The target was an FCD domain-containing protein from Streptosporangiaceae.

Target sequence: MNMPSRSAIVRRRRTFVHVVLRDLSETGDVTVPPWWADEIQREFGGLSGFLAELSRQWWTAYAAHLDALIELGAGDPAQAWADVTEQMPHLRAVLDSYAGEDALAEAEQRHCDVLRWTTRRDTRRAA

Starting antibody Fv, with heavy (HC) and light (LC) chains each numbered sequentially: VH: QVQLQQSGPRLVRPSQTLSLTCAISGDSVSSKSSAWSWIRQSPSRGLEWLGRTYYLGSWRNYYAVSVKSRITVNPDTSRNQFTLQLNSVTPEDTALYYCARVESVLPFRTDFDYWGQGTLVTVSS VL: QSALTQPASVSGSPGQSITISCTGTSSDIDSMDDVSWYQQHPDKAPKVLLYDVSTRASGVSSRFSGSKSGNTASLTISGLQAEDQADYHCSSGNIDGIVVFGGGTKLTVL

Predicted structure:
């Protein structure tokens, strides 16, 4: 039995997320419907793992954008948030629909804390 | 055990509609875990995927660009089967036609694990 | 015009190892991470051997293995046997649900 590389796993998971988000966008859903449950279980071990991957993708994009703005002498965290949200509106909407999930909220706070510490910017989302 | 049994005519005249049926046993055409495809094979083009149907909250279809304007793949839950309709056929549509399953609804999966027996369709005057 | 390029034929003697390549050449292929391989004997439907590049389908001998490097996936058959004489196909899918097959490779066991 061959184990896929870490790069292959990351690529496959990104593709999976794209497929699921496209399906949600076409149906107008911001929550994961039950027909995705089996595939999500196989790929992520369940909904919490799927949401963690969405959060990772969003915060990766936000961090990269904020870093680029800082290099240009701007670097306003609120503007970077708005820009990335405009680029990935459905992904952010899905994450927001699950904001009450404790594990996701803790993961998002950790992302925020790491980015705030490394960029010396207040990266807290607006209420 | 999953089995796919094909039926349909072996000879079709140019400009007519080619219709083939794939009856399923051991699985459901509406299974949320499976997707159902038509694939054809000819000496000049090799294997050529034509389209798929599957149920994921609603019926979904994907079709190959080369036939998109002429193809319909329809499920029939009451008979547990799915059909191929290919309109306006020409002799270039002469091929051995297969139905096949992938046990996944992810669109990039191509591991077709069960195939029908094949139907050689000749398009000729 | 196959988006996946395979050699037209390969040959080997019993007991040898052979490798069949499958190279992605079109923008319709997202990556070579989802390549499947099929064996097809005359007058029979294809039988899936591998998927996701290297995962063996149920009941498939460990003599069949898969790998990739860049845009090229490879099927390796070790300990070649007479019954391995067949056509071999690769396939790949994309995120939009389009499936493509390679042109096929005829394996001759000498």
């Amino acid at each position: 039995m061959n184990m896929p590389s870490r790069s292959a796993i990351v690529r496959r998971r990104r593709t999976f997320v794209h497929v699921v988000l496209r399906d949600l966008s076409e149906t107008g859903d911001v929550t994961v419907p039950p027909w995705w449950a089996d595939e999500i279980q196989r790929e992520f071990g369940g909904l919490s793992g799927f949401l963690a991957e969405l959060s990772r993708q969003w915060w990766t994009a936000y961090a990269a954008h904020l870093d680029a703005l800082i290099e240009l002498g701007a670097g306003d965290p609120a503007q970077a948030w708005a820009d990335v949200t405009e680029q990935m509106p459905h992904l952010r909407a899905v994450l927001d629909s699950y904001a009450g999930e404790d594990a996701l909220a803790e993961a998002e706070q950790r992302h925020c804390d790491v980015l705030r510490w490394t960029t010396r910017r207040d990266t807290r989302r607006a209420a | 055990q999953v089995q796919l049994q094909q039926s349909g005519p072996r000879l079709v005249r140019p400009s007519q509609t080619l219709s083939l049926t794939c009856a399923i046993s051991g699985d459901s055409v509406s299974s949320k875990s499976s997707a159902w495809s038509w694939i054809r094979q000819s000496p000049s083009r090799g294997l050529e995927w034509l389209g798929r149907t599957y149920y994921l909250g609603s019926w979904r279809n994907y079709y190959a660009v080369s036939v998109k304007s002429r193809i319909t793949v329809n499920p029939d839950t009451s008979r547990n089967q799915f059909t191929l309709q290919l309109n306006s056929v020409t002799p270039e549509d002469t091929a051995l036609y297969y139905c096949a399953r992938v046990e996944s609804v992810l669109p990039f999966r191509t591991d077709f694990d069960y195939w029908g027996q094949g139907t050689l369709v000749t398009v000729s005057s | 015009q196959s988006a996946l390029t395979q050699p037209a034929s390969v040959s080997g003697s019993p007991g040898q190892s052979i490798t069949i390549s499958c190279t992605g050449t079109s923008s319709d292929i997202d990556s070579m991470d989802d390549v499947s391989w099929y064996q097809q004997h005359p007058d029979k439907a294809p039988k899936v051997l591998l998927y996701d590049v290297s995962t063996r389908a149920s009941g498939v001998s460990s003599r069949f293995s898969g790998s990739k490097s860049g845009n090229t996936a490879s099927l390796t058959i070790s300990g070649l046997q007479a019954e391995d004489q067949a056509d071999y196909h690769c396939s790949s899918g994309n995120i939009d649900g389009i499936v493509v097959f390679g042109g096929g490779t005829k394996l001759t066991v000498l």

All structures and effects on binding were computed from a model of the interface, and none was measured.

With HC K32→T in the sequence, affinity was predicted to be higher, and this candidate became the running best. The CDR-H1 lysine had formed a salt bridge with target D38. Threonine instead lay against target W35, while HC S33 gained a hydrogen bond to D38. The shorter side chain probably helped by adding contact with an aromatic ring while the carboxylate still found a partner.

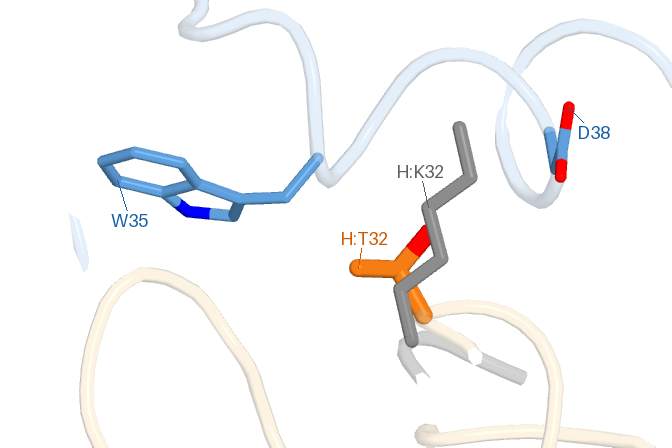
HC K32→T beside target W35 and D38, with the old side chain gray, the new one orange and target residues blue. Throughout, dashed lines are the polar contacts of just the one model drawn; the text goes by what most predictions agree on, which may be fewer bonds.

For this binder, HC G57→I greatly hindered predicted binding and was dropped. The CDR-H2 glycine had only grazed target W35, and with isoleucine the complex could not be modelled reliably. So little contact does not explain the loss, although glycine can fit spaces and backbone shapes that a branched residue cannot.

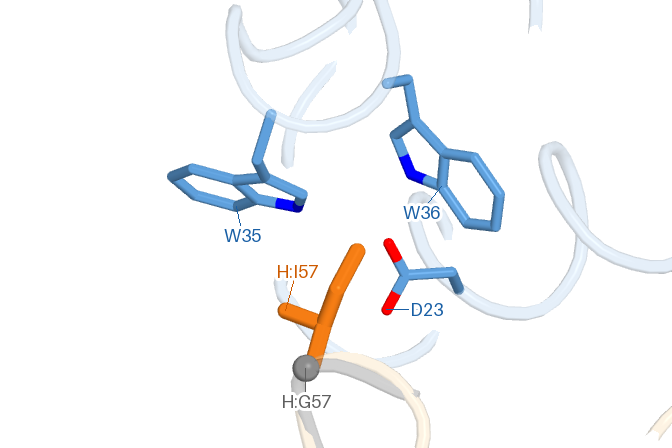
HC G57→I with target D23, W35 and W36, the old binder overlaid on the new pose.

In the model, the HC R60→G candidate seemed to bind less strongly than the running best, so arginine stayed. Its salt bridge from CDR-H2 to target D23 disappeared, and glycine made no lasting contact. HC L106 gained packing against target V19, but this apparently did not repay the loss of the charge pair.

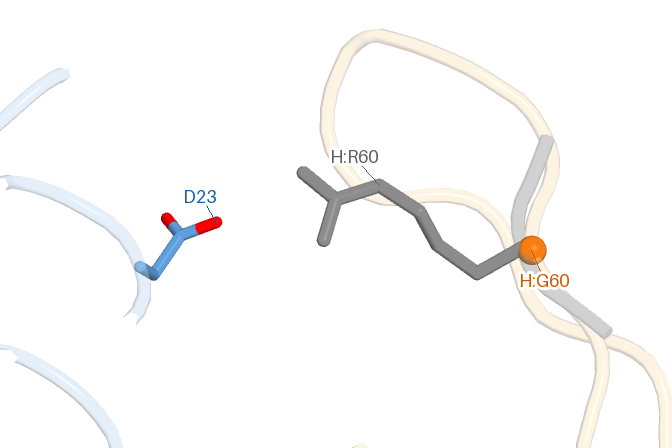
HC R60→G and target D23.

HC S33→D + HC P107→D + HC F108→T was predicted to render the binder far less potent at binding, and the set was discarded. In CDR-H1, S33 had hydrogen-bonded to target D38. In CDR-H3, P107 had rested on target V19, and F108 on T15 and V19. The candidate had no dependable binding arrangement. An acid facing D38 and poorer hydrophobic cover for V19 were both plausible causes, but their effects could not be separated.

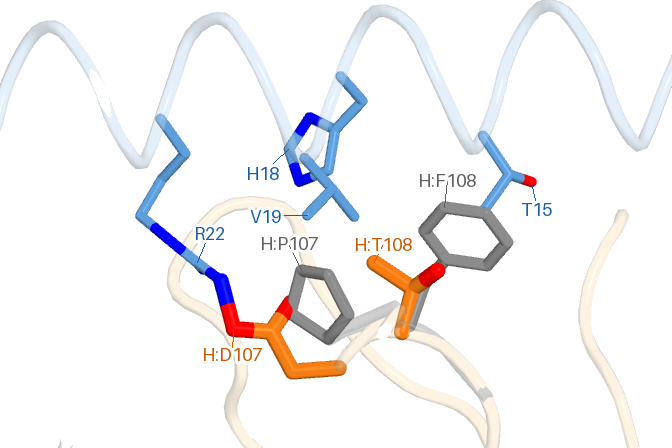
HC P107→D + HC F108→T with target T15, H18, V19 and R22, the old binder overlaid on the new pose.

Computed against the running best, LC I95→D was negative for binding and was not kept. The CDR-L3 isoleucine had packed against target V19 and made a backbone hydrogen bond to R22. Aspartate preserved that bond but leaned on target H18 instead. Losing the nonpolar contact with valine probably mattered, even though LC K68 also ceased to lie near the like charge of target R11.

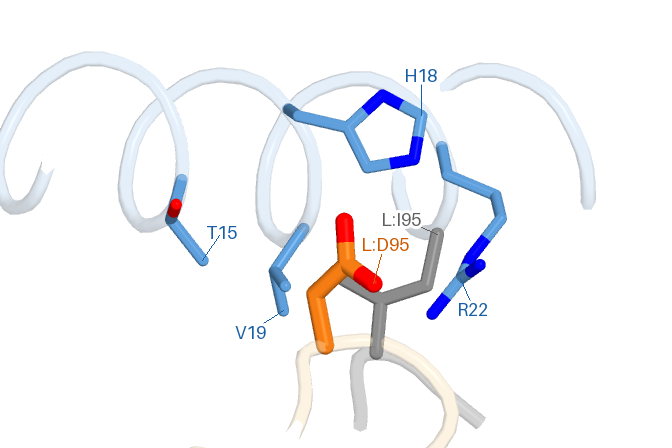
LC I95→D among target T15, H18, V19 and R22.

In terms of predicted binding, LC I95→N was a large step backward, and isoleucine again stayed. The model could no longer place the antibody with confidence, leaving the fate of the contacts with target V19 and R22 unknown. Asparagine is polar but neutral, which suggested that the trouble at this position went beyond aspartate's charge.

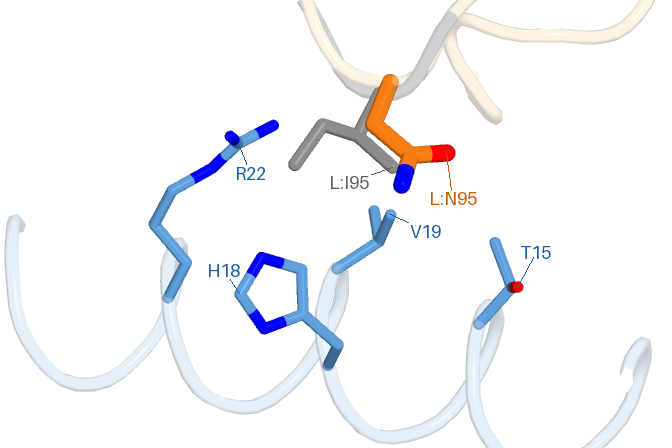
LC I95→N among target T15, H18, V19 and R22.

Once HC S104→N was introduced, the expected affinity was much lower, and the candidate was set aside. The CDR-H3 serine had hydrogen-bonded to target E39, whereas asparagine yielded no trustworthy complex. An amide can also donate hydrogen bonds, so the site may have depended on the hydroxyl's small size and short reach.

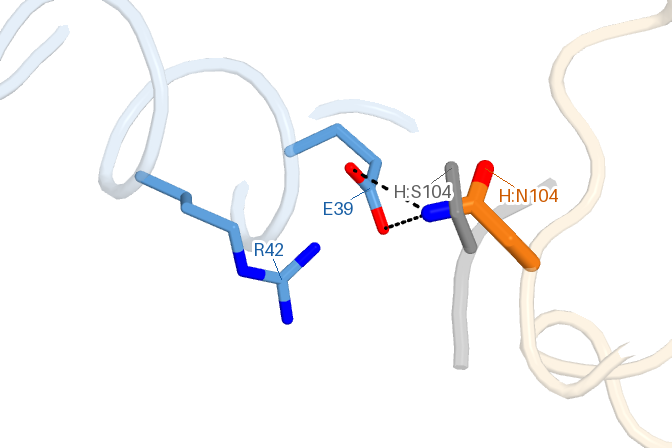
HC S104→N near target E39 and R42.

LC D34→Y helped binding in the prediction and joined HC K32→T in the running best. The CDR-L1 aspartate had made no consistent contact, while tyrosine reached target R12 and T15 and packed against both. An aromatic ring offers a broad surface to an arginine side chain or a threonine methyl group, and this added contact was the likely benefit.

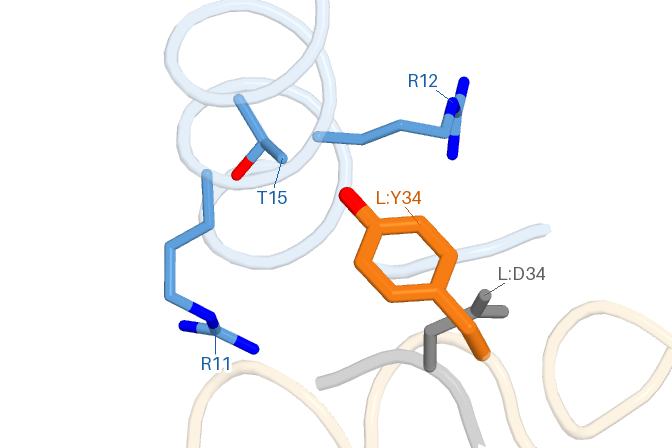
LC D34→Y beside target R11, R12 and T15.

The LC I95→H candidate appeared, as modelled, to bind less strongly than the running best and went no further. In this background isoleucine touched both target H18 and V19. Histidine retained H18 and the backbone hydrogen bond to target R22 but lost V19. As with aspartate, the backbone bond seemed insufficient without an aliphatic side chain against the valine.

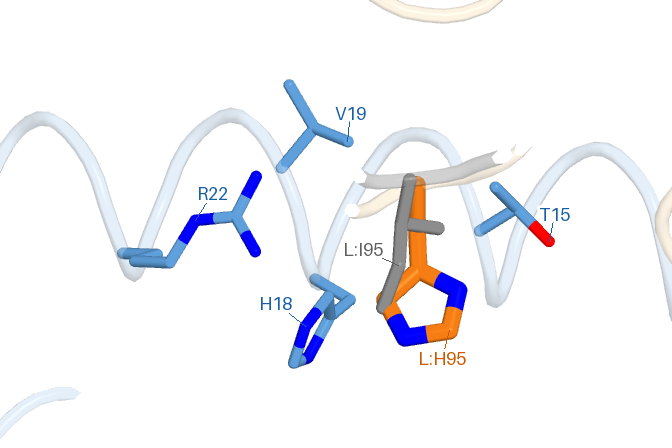
LC I95→H among target T15, H18, V19 and R22.

HC P107→I was expected to leave the binder much less potent at binding, so proline was retained. Its packing against target V19 gave way to glancing contacts with V19 and R22. Hydrogen bonds were also lost from HC S33 to target D38 and from the HC V105 backbone to target E39. Since isoleucine is also nonpolar, proline's ring probably contributed by holding CDR-H3 in shape.

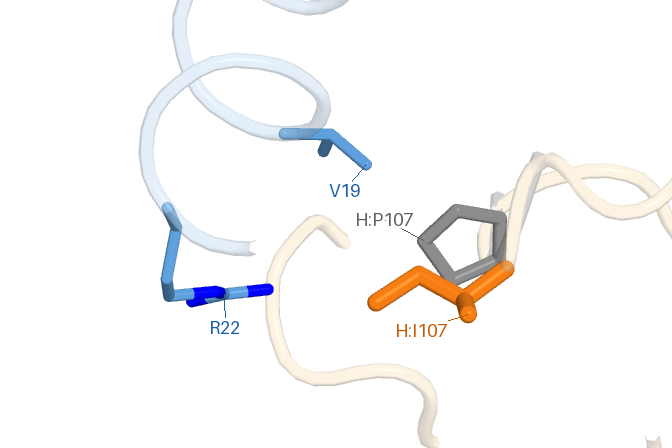
HC P107→I beside target V19 and R22.

The computed outcome of LC D96→G was strongly negative for binding, and the running best stood. The CDR-L3 aspartate had formed a salt bridge with target R22, which glycine scarcely reached. Removal of the carboxylate was the simplest explanation, perhaps compounded by a more flexible loop.

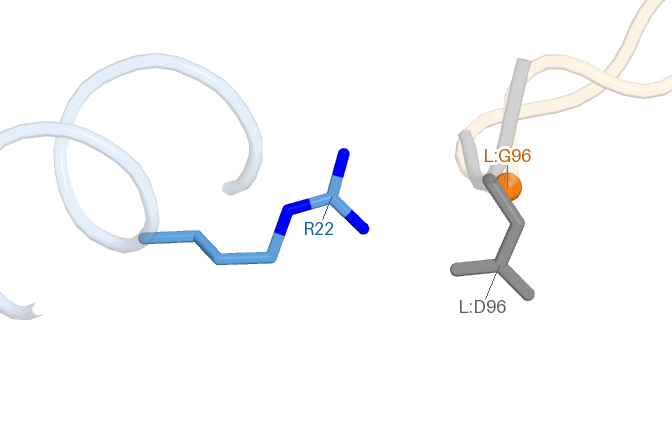
LC D96→G and target R22.

For predicted binding, HC L56→F + HC R60→N + LC I95→W was a major retreat from the running best and was rejected. In CDR-H2, L56 had nestled against target W35 and W36 and R60 had paired with D23, while LC I95 had met target H18, V19 and R22. No reliable complex emerged afterward. The larger rings may have crowded their sites, and asparagine could not supply a salt bridge, but no single substitution could be blamed.

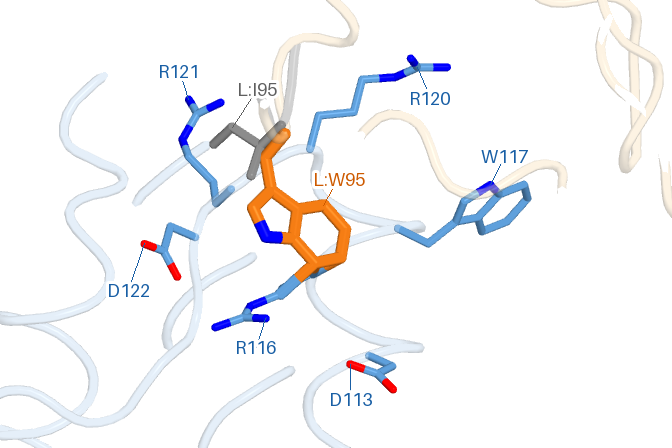
LC I95→W with target D113, R116, W117, R120, R121 and D122, the old binder overlaid on the new pose.

With LC I29→D + LC S54→L + LC R56→Y in place, predicted affinity rose, and all three were carried forward. In CDR-L2, S54 had merely brushed target N2. Leucine made a backbone hydrogen bond to N2 and lay along N2, M3 and P4 in the target's N-terminal loop. Nearby, LC position 56 exchanged a faint contact with target M1 for one with N2. In CDR-L1, where I29 had lacked a steady partner, aspartate just reached target R11.

Better coverage of the loop and a more negative light chain facing an arginine-rich stretch could both have contributed, though neither was isolated. The gain came despite the loss of the hydrogen bonds from HC S33 to target D38 and from the HC V105 backbone to target E39.

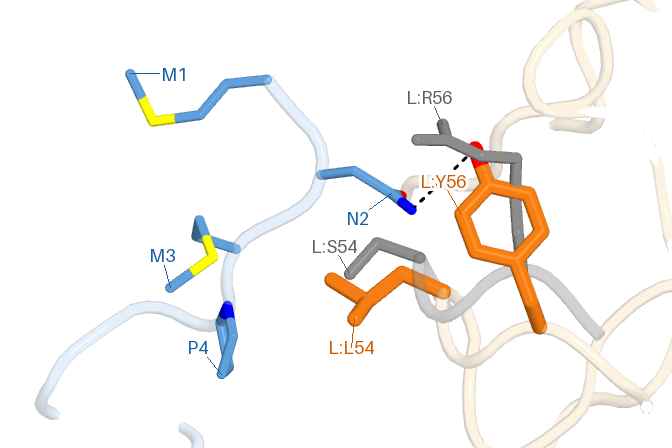
LC S54→L + LC R56→Y along target M1, N2, M3 and P4.

HC R60→Y severely hindered modelled binding and was not adopted. Tyrosine only skimmed target D23 and T27, and its neutral ring could not replace the salt bridge to D23. A separate salt bridge, between LC D52 and target R12, vanished too, suggesting that the disturbance spread across the interface.

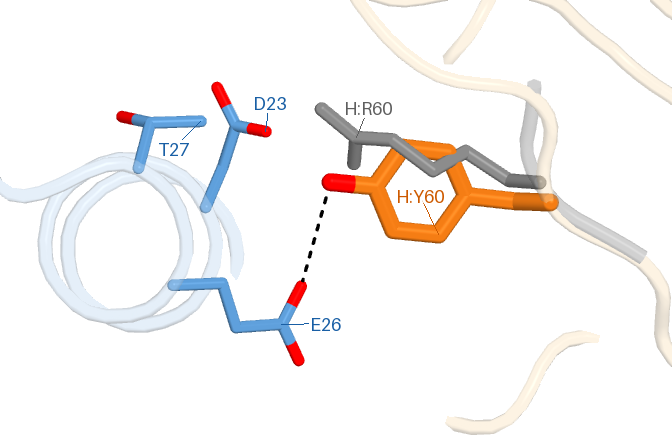
HC R60→Y near target D23, E26 and T27.

The HC G57→Q + LC Y34→D + LC D96→R candidate seemed by computation to bind far less strongly than the running best and was discarded. It replaced the glycine bordering target W35, removed a tyrosine that by then both packed against and hydrogen-bonded to target T15, and reversed the charge facing target R22. The model settled on no convincing arrangement. Earlier single substitutions made each change suspect, but their shares remained unknown.

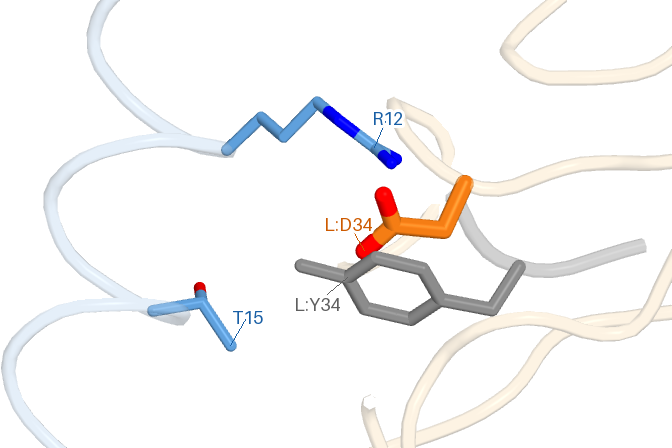
LC Y34→D beside target R12 and T15.

LC L54→Q was predicted to leave the binder about equally potent at binding, and leucine remained in the running best. Glutamine still lay against target N2 but gave up the backbone hydrogen bond and the contacts with M3 and P4. Meanwhile, HC R109 no longer sat close to the like charge of target R42. Either these changes offset each other, or leucine's extra contacts contributed little.

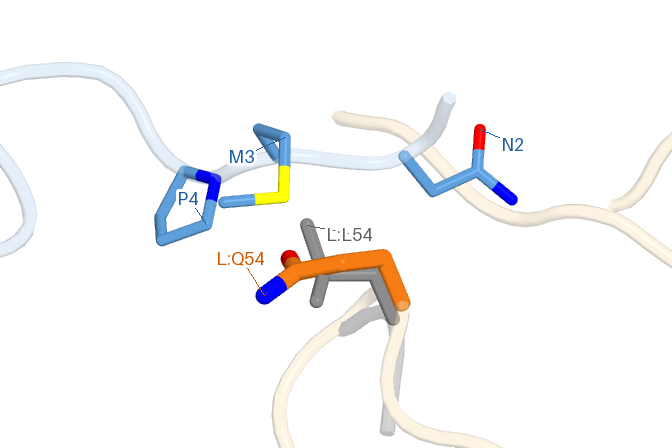
LC L54→Q along target N2, M3 and P4.

Computed on its own against the running best, HC R60→N was negative for binding and was not kept. Asparagine found no stable partner, and the salt bridges from this position to target D23 and from LC D52 to target R12 were both lost. With glycine and tyrosine also falling short, the position appeared to need arginine's positive charge and reach.

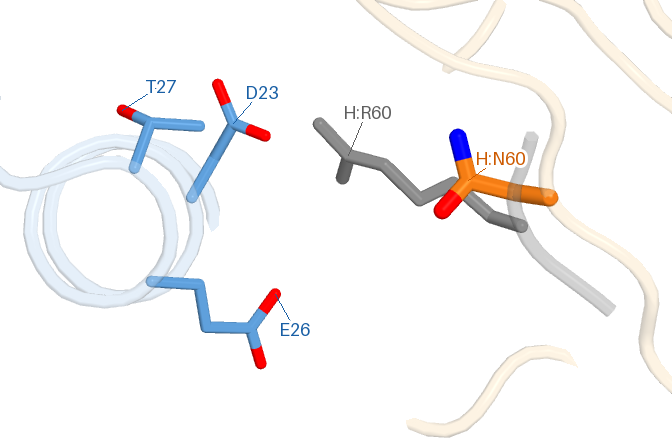
HC R60→N near target D23, E26 and T27.

The best design overall carried HC K32→T + LC I29→D + LC D34→Y + LC S54→L + LC R56→Y. It ranked far above the start in predicted binding, and its interface was modelled with moderate confidence.

Final sequence: VH: QVQLQQSGPRLVRPSQTLSLTCAISGDSVSSTSSAWSWIRQSPSRGLEWLGRTYYLGSWRNYYAVSVKSRITVNPDTSRNQFTLQLNSVTPEDTALYYCARVESVLPFRTDFDYWGQGTLVTVSS VL: QSALTQPASVSGSPGQSITISCTGTSSDDDSMDYVSWYQQHPDKAPKVLLYDVLTYASGVSSRFSGSKSGNTASLTISGLQAEDQADYHCSSGNIDGIVVFGGGTKLTVL

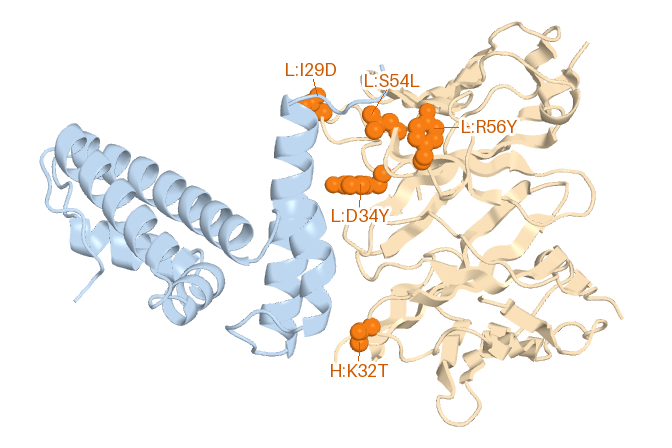
The whole final complex, with the target pale blue, the binder pale orange and side chains that differ from the start as orange spheres.

The predictions favored a binder that covered the exposed nonpolar surfaces of the target's helices and paired the charges beside them. HC P107, HC F108 and LC I95 gathered on target V19, with rigid proline preferred at HC 107 and aliphatic isoleucine at LC 95. HC T32, L56, V105 and L106 together covered target W35 and W36, although of these only position 32 was varied alone, with compact threonine preferred to lysine. The best-supported polar preferences were arginine at HC 60 for target D23, aspartate at LC 96 for target R22, and a small hydroxyl at HC 104 for target E39. Tyrosine at LC 34 suited the surface around target T15, while LC 54 accepted leucine or glutamine.

The predictions disfavored breaking either of those salt bridges, putting polar side chains at LC 95, and replacing HC G57, S104 or P107 with the larger residues tried. At these three positions, fit and loop shape appeared to matter more than added surface.